# Designing a minibinder against a DUF523 domain protein

The target is a DUF523 domain-containing protein from Methanosarcinales: MNHMKEIHVISHCFLNPAARLKGLKPLPPLDLPGNIIQLPCPEATYSGLNRWEITREQLNFPNYRRFCRKIFQPTADILQMLYQAEYTITLLGVRGSPSCGVMNTSEGFEGGRLEKKDHVHIQGMGIFFEEIIQELESRDIEFNLYEK

The starting binder is a helical miniprotein of 76 residues: NEEEKVREEAKELLDLLVETYKIVKDSEELGEKVSDAFPEAQKAINDAEEDPAEFRKKAIEIKEKLLEVLKEYQQQ

Modelled complex:
């Protein structure tokens, strides 16, 4: 595969820790060569920067899913054009995220800001990535999928 | 104290939203009403520590909406 025709589509907070839920450690820096598309942050734009911790269960409403699908549309359009130009697309999510998890998401609401109580991660995909996958599949766009 | 009470009230509101949705989600109309209330609740909760009076006012309004949804669901 030619490296010059690769697109990495990454969750927002990999490059912008200001949008990350307050109290979480910064994500590790990415060492990705080539072309990068930064996704919008669904939780920051839907819930605000000063949001409390939220689990997948609490985001699993039709309103949030429609919001996720809507904010992805400009990126989906660009990815469609790049795919037709024979770019390889790779999506990178955030391990344990209720919106951006790929194999792992979060469960078990405890309330408030991050506290000393344990977070529970479960197998599952975050809501935003579920909507992203459905949209790309509806457009017959192939992709690779990872999380960190 | 007051901060702890506000946190408990916020958790109660979010729990009520989730549980109400689980009850009514087989009705598309009623499930949408609960879904549309969630961002209102979240906005109120985000500022609850700075403005507990406004949060409590909004929480009451939202709880009343959820009770109306549950009553309507029982009639179906």
């Amino acid at each position: 595969m030619n490296h010059m025709k690769e697109i990495h589509v990454i969750s927002h907070c990999f490059l912008n820790p200001a949008a990350r839920l307050k109290g979480l450690k910064p994500l590790p820096p990415l060492d990705l060569p080539g072309n990068i598309i930064q996704l919008p942050c669904p939780e920051a734009t839907y819930s605000g920067l000063n949001r409390w911790e939220i689990t997948r269960e609490q985001l699993n409403f039709p309103n949030y899913r429609r919001f996720c699908r809507k904010i992805f549309q400009p990126t989906a359009d660009i990815l469609q054009m790049l795919y037709q130009a024979e770019y390889t697309i790779t999506l990178l999510g955030v391990r344990g995220s209720p919106s951006c998890g790929v194999m792992n998401t979060s469960e078990g609401f405890e309330g408030g800001r991050l506290e000393k109580k344990d977070h529970v991660h479960i197998q599952g995909m975050g809501i935003f990535f579920e909507e992203i996958i459905q949209e790309l599949e509806s457009r017959d766009i192939e992709f690779n999928l990872y999380e960190k | 104290n007051e901060e702890e009470k506000v946190r408990e009230e916020a958790k109660e509101l979010l729990d009520l939203l989730v549980e109400t949705y689980k009850i009514v989600k087989d009705s598309e109309e009623l499930g949408e009403k609960v879904s549309d209330a969630f961002p209102e609740a979240q906005k109120a909760i985000n500022d609850a520590e700075e403005d507990p009076a406004e949060f409590r006012k909004k929480a009451i309004e939202i709880k009343e909406k959820l009770l109306e949804v549950l009553k309507e669901y029982q009639q179906q």

The site centres on the target's stretch from Tyr46 to Arg66, where short helices and loops present aromatic side chains (Tyr46, Trp52, Phe61) among polar and charged ones (Glu57, Gln58, Asn63, Arg66). The binder meets it with its first and second helices.

Every structure and binding outcome here comes from computer prediction, and none from a laboratory measurement. Each candidate is made from, and compared with, the current lead, meaning the best design so far. Changes are always in the binder.

## Along the two contact helices

What happens with Ala10 to Met, Leu14 to Tyr and Ser35 to Met together? Ala10 rests on target Trp52, Leu14 grazes target Gln58, and Ser35 lies against target Phe61 and Pro62 while hydrogen bonding to the backbone of Asn63. Predicted affinity decreases, and the model finds no convincing way to dock the candidate. All three side chains are larger, so crowding is plausible, but no single change can be blamed.

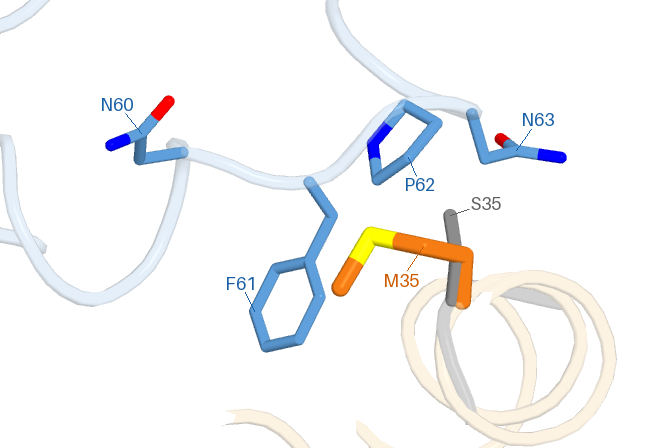
Ser35 to Met near target Asn60, Phe61, Pro62 and Asn63, with the old side chain gray, the new one orange and target residues blue. The close-ups each come from a single predicted structure, whose polar contacts are dashed; the description keeps to bonds found in a majority of the models.

Does Asp15 to Asn matter? Asp15, on the first helix, has no lasting contact with the target. Predicted affinity is essentially unchanged, and the starting design remains the lead. Asn15 only brushes target Gln58, which suggests that this charge counts for little in this pose.

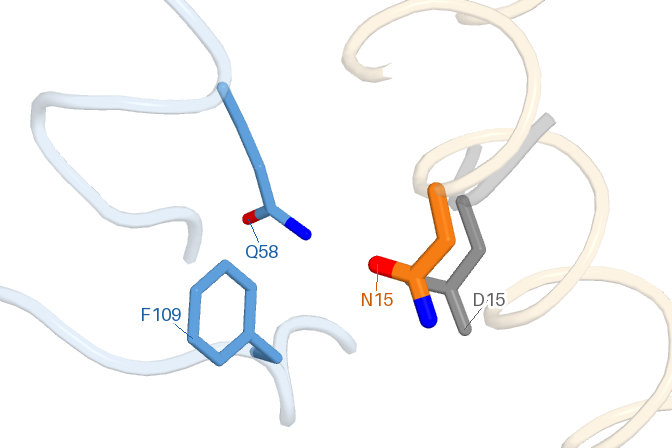
Asp15 to Asn, with target Gln58 and Phe109.

What about Lys11 to His, Pro39 to Ala and Gln42 to Leu? Lys11 leans on target Glu110, Pro39 sits against target Tyr46, and Gln42 touches and hydrogen bonds to target Ser47. Predicted affinity increases greatly, and this candidate becomes the current lead.

His11 hydrogen bonds to target Glu53 and Gln58, Leu42 packs against Tyr46, and Ala39 makes only glancing contact. Binder Arg7 gains a salt bridge to target Glu53, Leu14 reaches target Ile54, and Asp15 bonds to target Gln58. Binder Asp36 lets go of target Asn63, and Phe38 leaves target Tyr46 and Gln58. A new polar network, a hydrophobic partner for the tyrosine and the removal of a helix-straining proline could all contribute, but their shares cannot be separated.

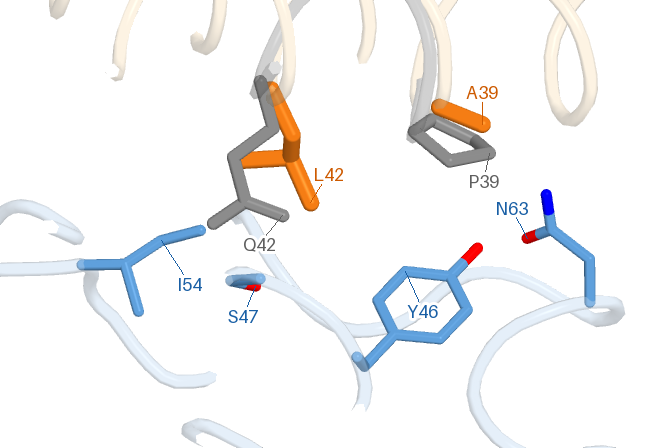
Gln42 to Leu and Pro39 to Ala, with target Tyr46, Ser47, Ile54 and Asn63.

How do His11 to Lys, Ala39 to Leu and Leu42 to Gln compare? His11 bonds to target Glu53 and Gln58, Ala39 skims target Tyr46 and Asn63, and Leu42 covers that tyrosine. Predicted affinity decreases sharply, with no reliable bound pose. The candidate is the starting sequence with leucine in place of Pro39, so that bulk may compound the loss of His11 and Leu42.

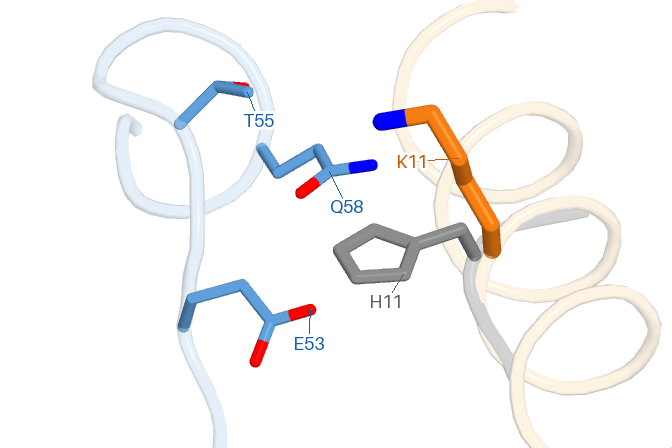
His11 to Lys, with target Glu53, Thr55 and Gln58.

## Around target Gln58 and Phe61

What does Phe38 to Val do? Phe38, on the second helix, nestles against target Leu59 and Phe61. The result is a large decrease in predicted affinity. Val38 reaches only Phe61, the binder shifts, and His11 loses its bonds to target Glu53 and Gln58. New contacts along the second helix do not compensate, suggesting that the ring helps seat the whole binder.

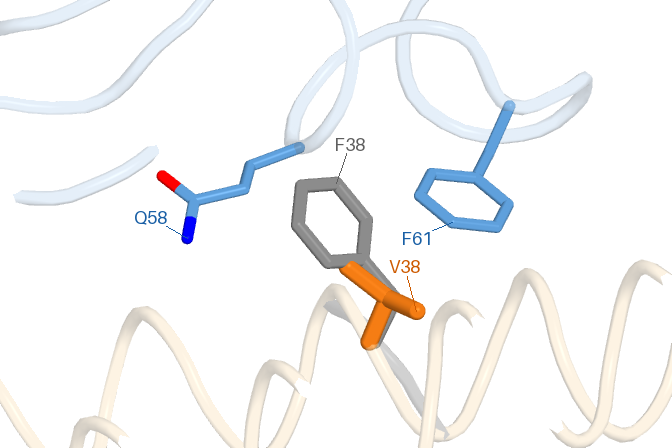
Phe38 to Val, with target Gln58 and Phe61.

How does the isomer swap Leu17 to Ile fare? Leu17, on the first helix, makes only faint contact with target Phe61. Predicted affinity decreases steeply. Ile17 packs more fully on Phe61, yet binder His11 loses its bond to target Gln58. Branching next to the backbone may disturb the helix's placement, though the contacts hardly explain so large an effect.

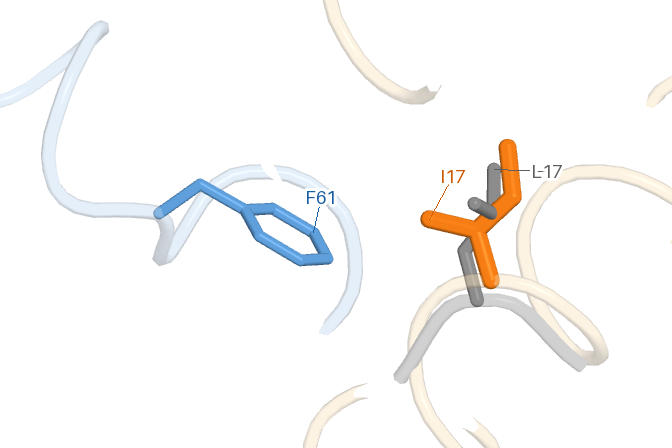
Leu17 to Ile, with target Phe61.

What follows from Leu14 to Trp? Leu14 lies against target Ile54 and Gln58. Predicted affinity decreases by a wide margin. Trp14 keeps only Gln58, the pose moves, and both Arg7 and His11 part from target Glu53. The indole is probably too large for the space leucine fills.

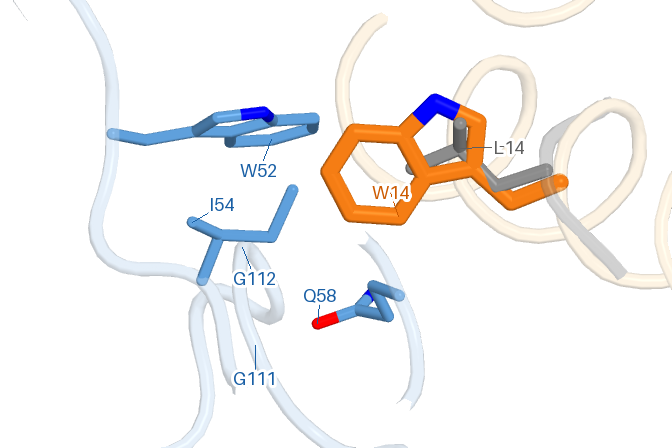
Leu14 to Trp, with target Trp52, Ile54, Gln58, Gly111 and Gly112.

And His11 to Lys with Val18 to Leu and Phe38 to Tyr? His11 bonds to target Glu53 and Gln58, Val18 touches target Glu57, Gln58 and Phe61, and Phe38 meets target Leu59 and Phe61. Here predicted affinity decreases greatly. Lys11 turns to target Phe109 and Glu110, Leu18 retains only Phe61, and Tyr38 hydrogen bonds to Gln58 but leaves Leu59. Binder Arg7 and Leu14 also lose their partners around Glu53 and Ile54. The new bonding seems a poor trade, though no change is tested alone.

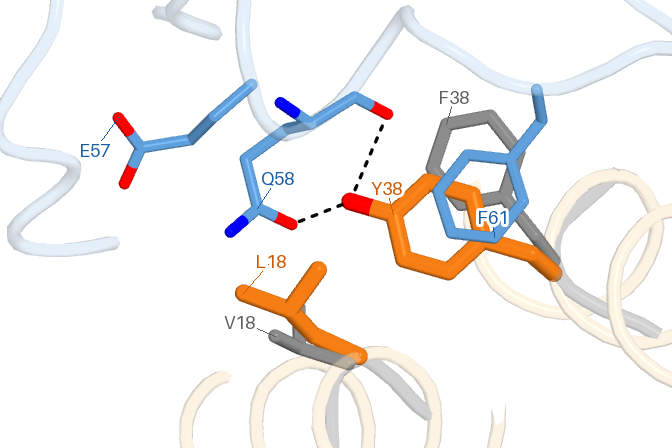
Phe38 to Tyr and Val18 to Leu, with target Glu57, Gln58 and Phe61.

## Toward the edges of the site

What is the effect of Glu32 to Gln? Glu32, early in the second helix, forms a salt bridge with target Arg66. A large decrease in predicted affinity follows. Gln32 hydrogen bonds to target Asn63 instead. Since the two side chains have nearly the same shape, the negative charge is the likely difference.

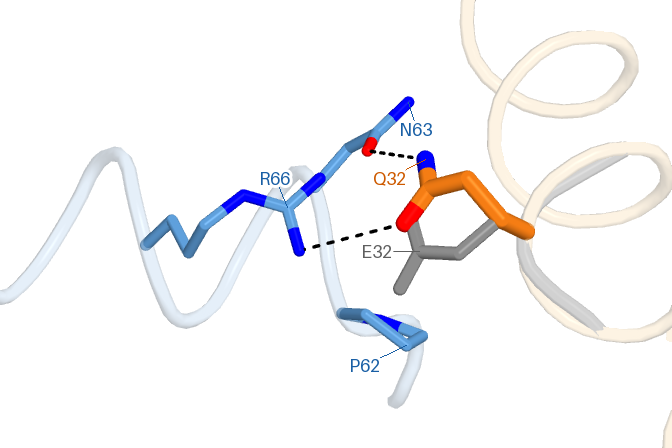
Glu32 to Gln, with target Pro62, Asn63 and Arg66.

What comes of Tyr21 to Val, Ile45 to Glu and Glu49 to Ile? Tyr21 covers target Phe61 and Pro62, while Ile45 and Glu49 flank target Trp52. Predicted affinity decreases drastically, and no trustworthy complex emerges. Shrinking an aromatic contact and putting a charge against the tryptophan could each do harm, but their effects are entangled with the third change.

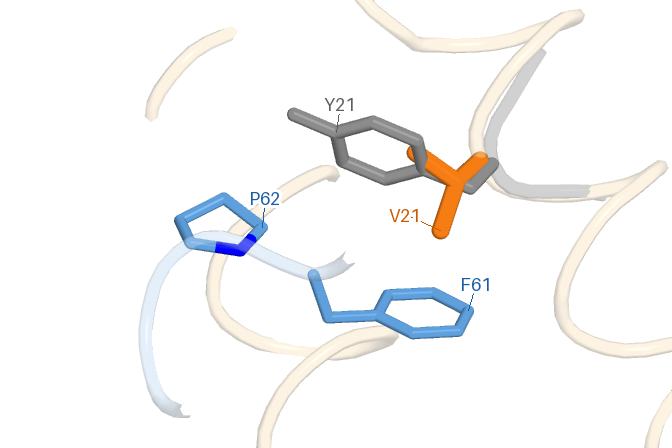
Tyr21 to Val, with target Phe61 and Pro62.

How do Val6 to Leu, Ala39 to Leu and Lys65 to Glu behave together? Val6 just reaches target Trp52, Ala39 skims target Tyr46 and Asn63, and Lys65, on the third helix, has no steady target partner. Predicted affinity decreases strongly. Leu6 packs on Trp52, Leu39 packs on Tyr46, and Glu65 stays out of contact. Binder Asn46 moves from target Ser47 to Asn50 and Arg51, and His11 loses its bond to target Glu53. The added packing may come at that bond's expense, but the responsible change is unclear.

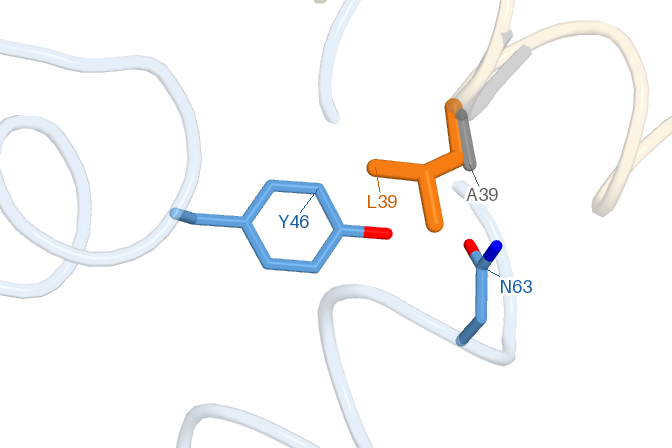
Ala39 to Leu, with target Tyr46 and Asn63.

What does Arg7 to Asn bring? Arg7 lies along target Trp52 and forms a salt bridge with Glu53. Predicted affinity again decreases greatly. Asn7 still touches the tryptophan, but the salt bridge goes, as does His11's hydrogen bond to Glu53. Arginine's reach and charge may hold the glutamate where the histidine can use it.

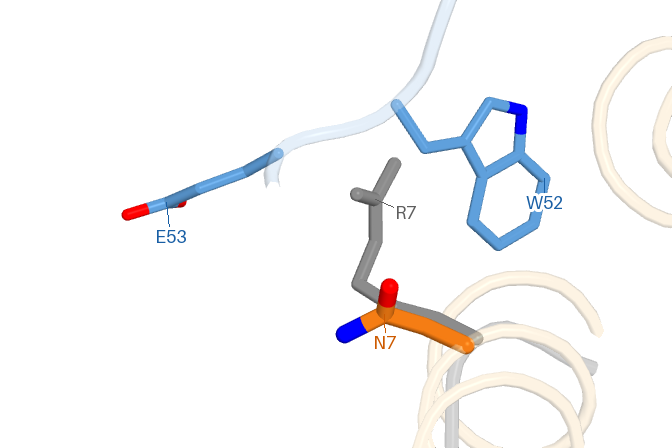
Arg7 to Asn, with target Trp52 and Glu53.

## The middle of the binding face

How does Leu14 to Tyr fare on its own? In the current lead, Leu14 contacts target Ile54 and Gln58. The decrease in predicted affinity is large. Tyr14 only grazes those residues, while Arg7 and His11 leave target Glu53 for target Leu114 and Phe109. As with tryptophan, a bulky ring here appears to displace the neighbouring polar network.

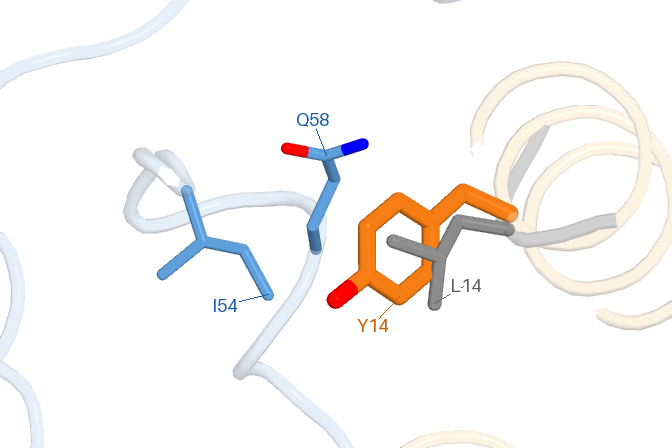
Leu14 to Tyr, with target Ile54 and Gln58.

What about His11 to Lys and Phe38 to Tyr, now with Ile45 to Val? His11 bonds to target Glu53 and Gln58, Phe38 rests on target Leu59 and Phe61, and Ile45 on target Trp52. Predicted affinity decreases heavily. Val45 stays on Trp52 and Tyr38 bonds to the Gln58 backbone, but Lys11 again swings toward target Phe109 and Glu110, and Arg7's salt bridge breaks. The repeated pattern points to Lys11, Tyr38 or both, without distinguishing them.

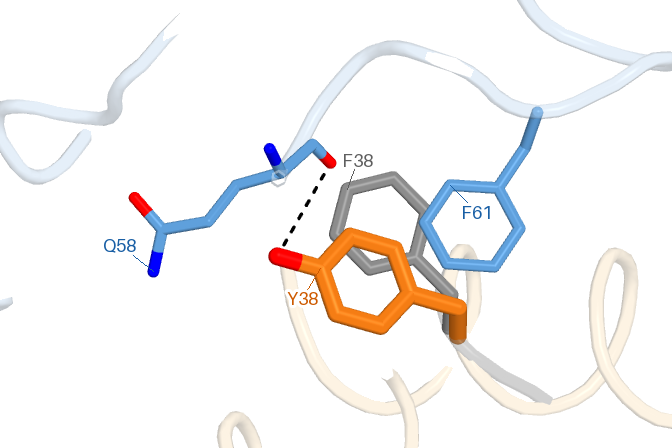
Phe38 to Tyr, with target Gln58 and Phe61.

Does Leu17 to Ala make a difference? Leu17 has only its light touch on target Phe61. Predicted affinity decreases sharply. Ala17 is similarly marginal, yet Arg7 and His11 both lose target Glu53. Together with the isoleucine result, this suggests that leucine's shape supports the binder's own packing and so positions the first helix.

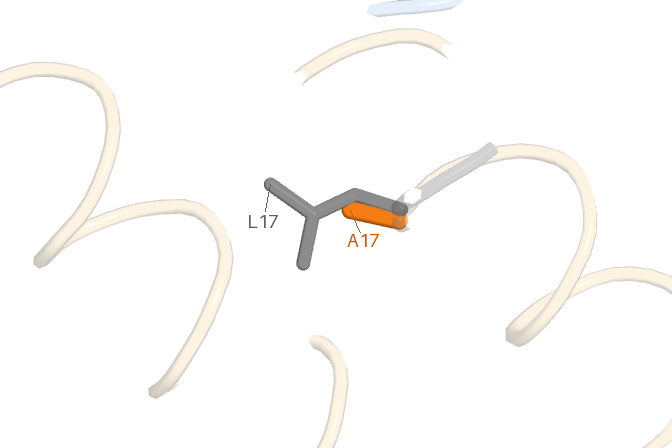
Leu17 to Ala in the binder.

## Beside target Trp52

What happens with Glu49 to Leu? Glu49, late in the second helix, rests against target Trp52. Predicted affinity decreases, though less severely. Leu49 also packs on the tryptophan, and His11 adds contact with target Phe109. These contacts do not explain the loss, although a polar side chain may suit this edge better.

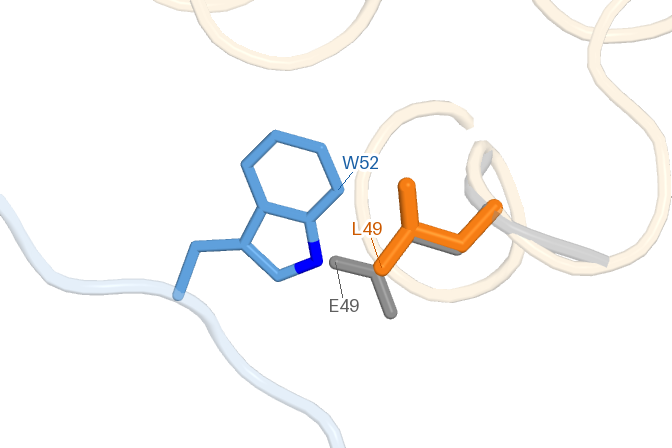
Glu49 to Leu, with target Trp52.

And Val6 to Leu alone? Val6, early in the first helix, sits at the fringe of target Trp52. Predicted affinity increases, and the candidate becomes the lead. Leu6 packs against the indole, while binder Asn46 trades its bond to the backbone of target Ser47 for bonds to the backbone of Leu49 and Asn50. The longer side chain probably closes a gap beside the ring. The earlier loss with Leu6 therefore likely arose from Leu39, Glu65 or the combination.

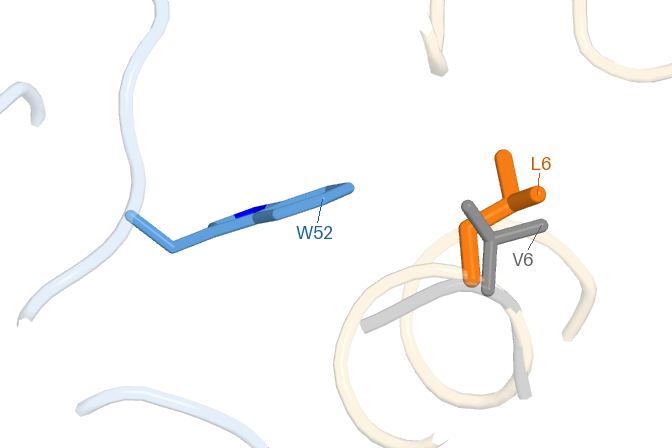
Val6 to Leu, with target Trp52.

## The complex as a whole

The best design carries Val6 to Leu, Lys11 to His, Pro39 to Ala and Gln42 to Leu. Its interface is confidently modelled, and its predicted affinity is far above the starting design's.

Its sequence is: NEEEKLREEAHELLDLLVETYKIVKDSEELGEKVSDAFAEALKAINDAEEDPAEFRKKAIEIKEKLLEVLKEYQQQ

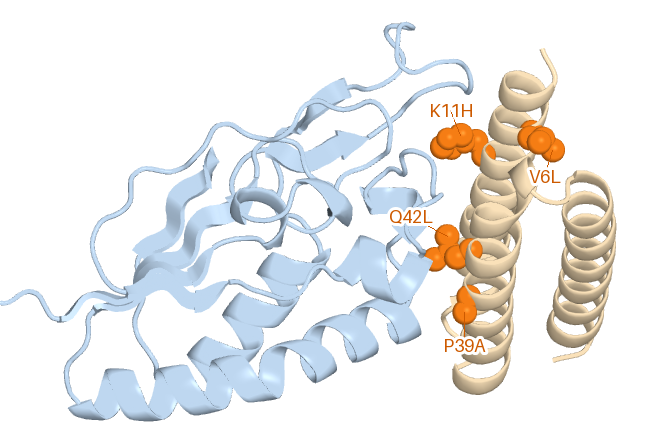
The final complex, with the target pale blue, the binder pale orange and side chains that differ from the start as orange spheres.

## What this target wants from a binder

The predictions favor hydrophobic cover for the target's aromatic residues: binder Leu6, Ala10 and Ile45 around Trp52, Leu42 on Tyr46, and Val18, Tyr21 and Phe38 around Phe61. Of these, only Leu6 and Phe38 are supported by single changes.

They also favor specific polar partners: binder Arg7 and His11 at target Glu53, His11 also at Gln58, and a negative charge at position 32 facing target Arg66. Binder Asn46 bonds to the target's loop backbone, though it is never varied. Leucine is preferred at both 14 and 17, and glutamate over leucine at 49.

They disfavor aromatic bulk at 14, isoleucine or alanine at 17, valine at 38, and neutral amides at 7 or 32. Lysine at 11, tyrosine at 38 and leucine at 39 are suspect, but as changes they appear only in combinations. Above all, added packing tends to lower predicted affinity when it costs the binder its hold on target Glu53 or Gln58.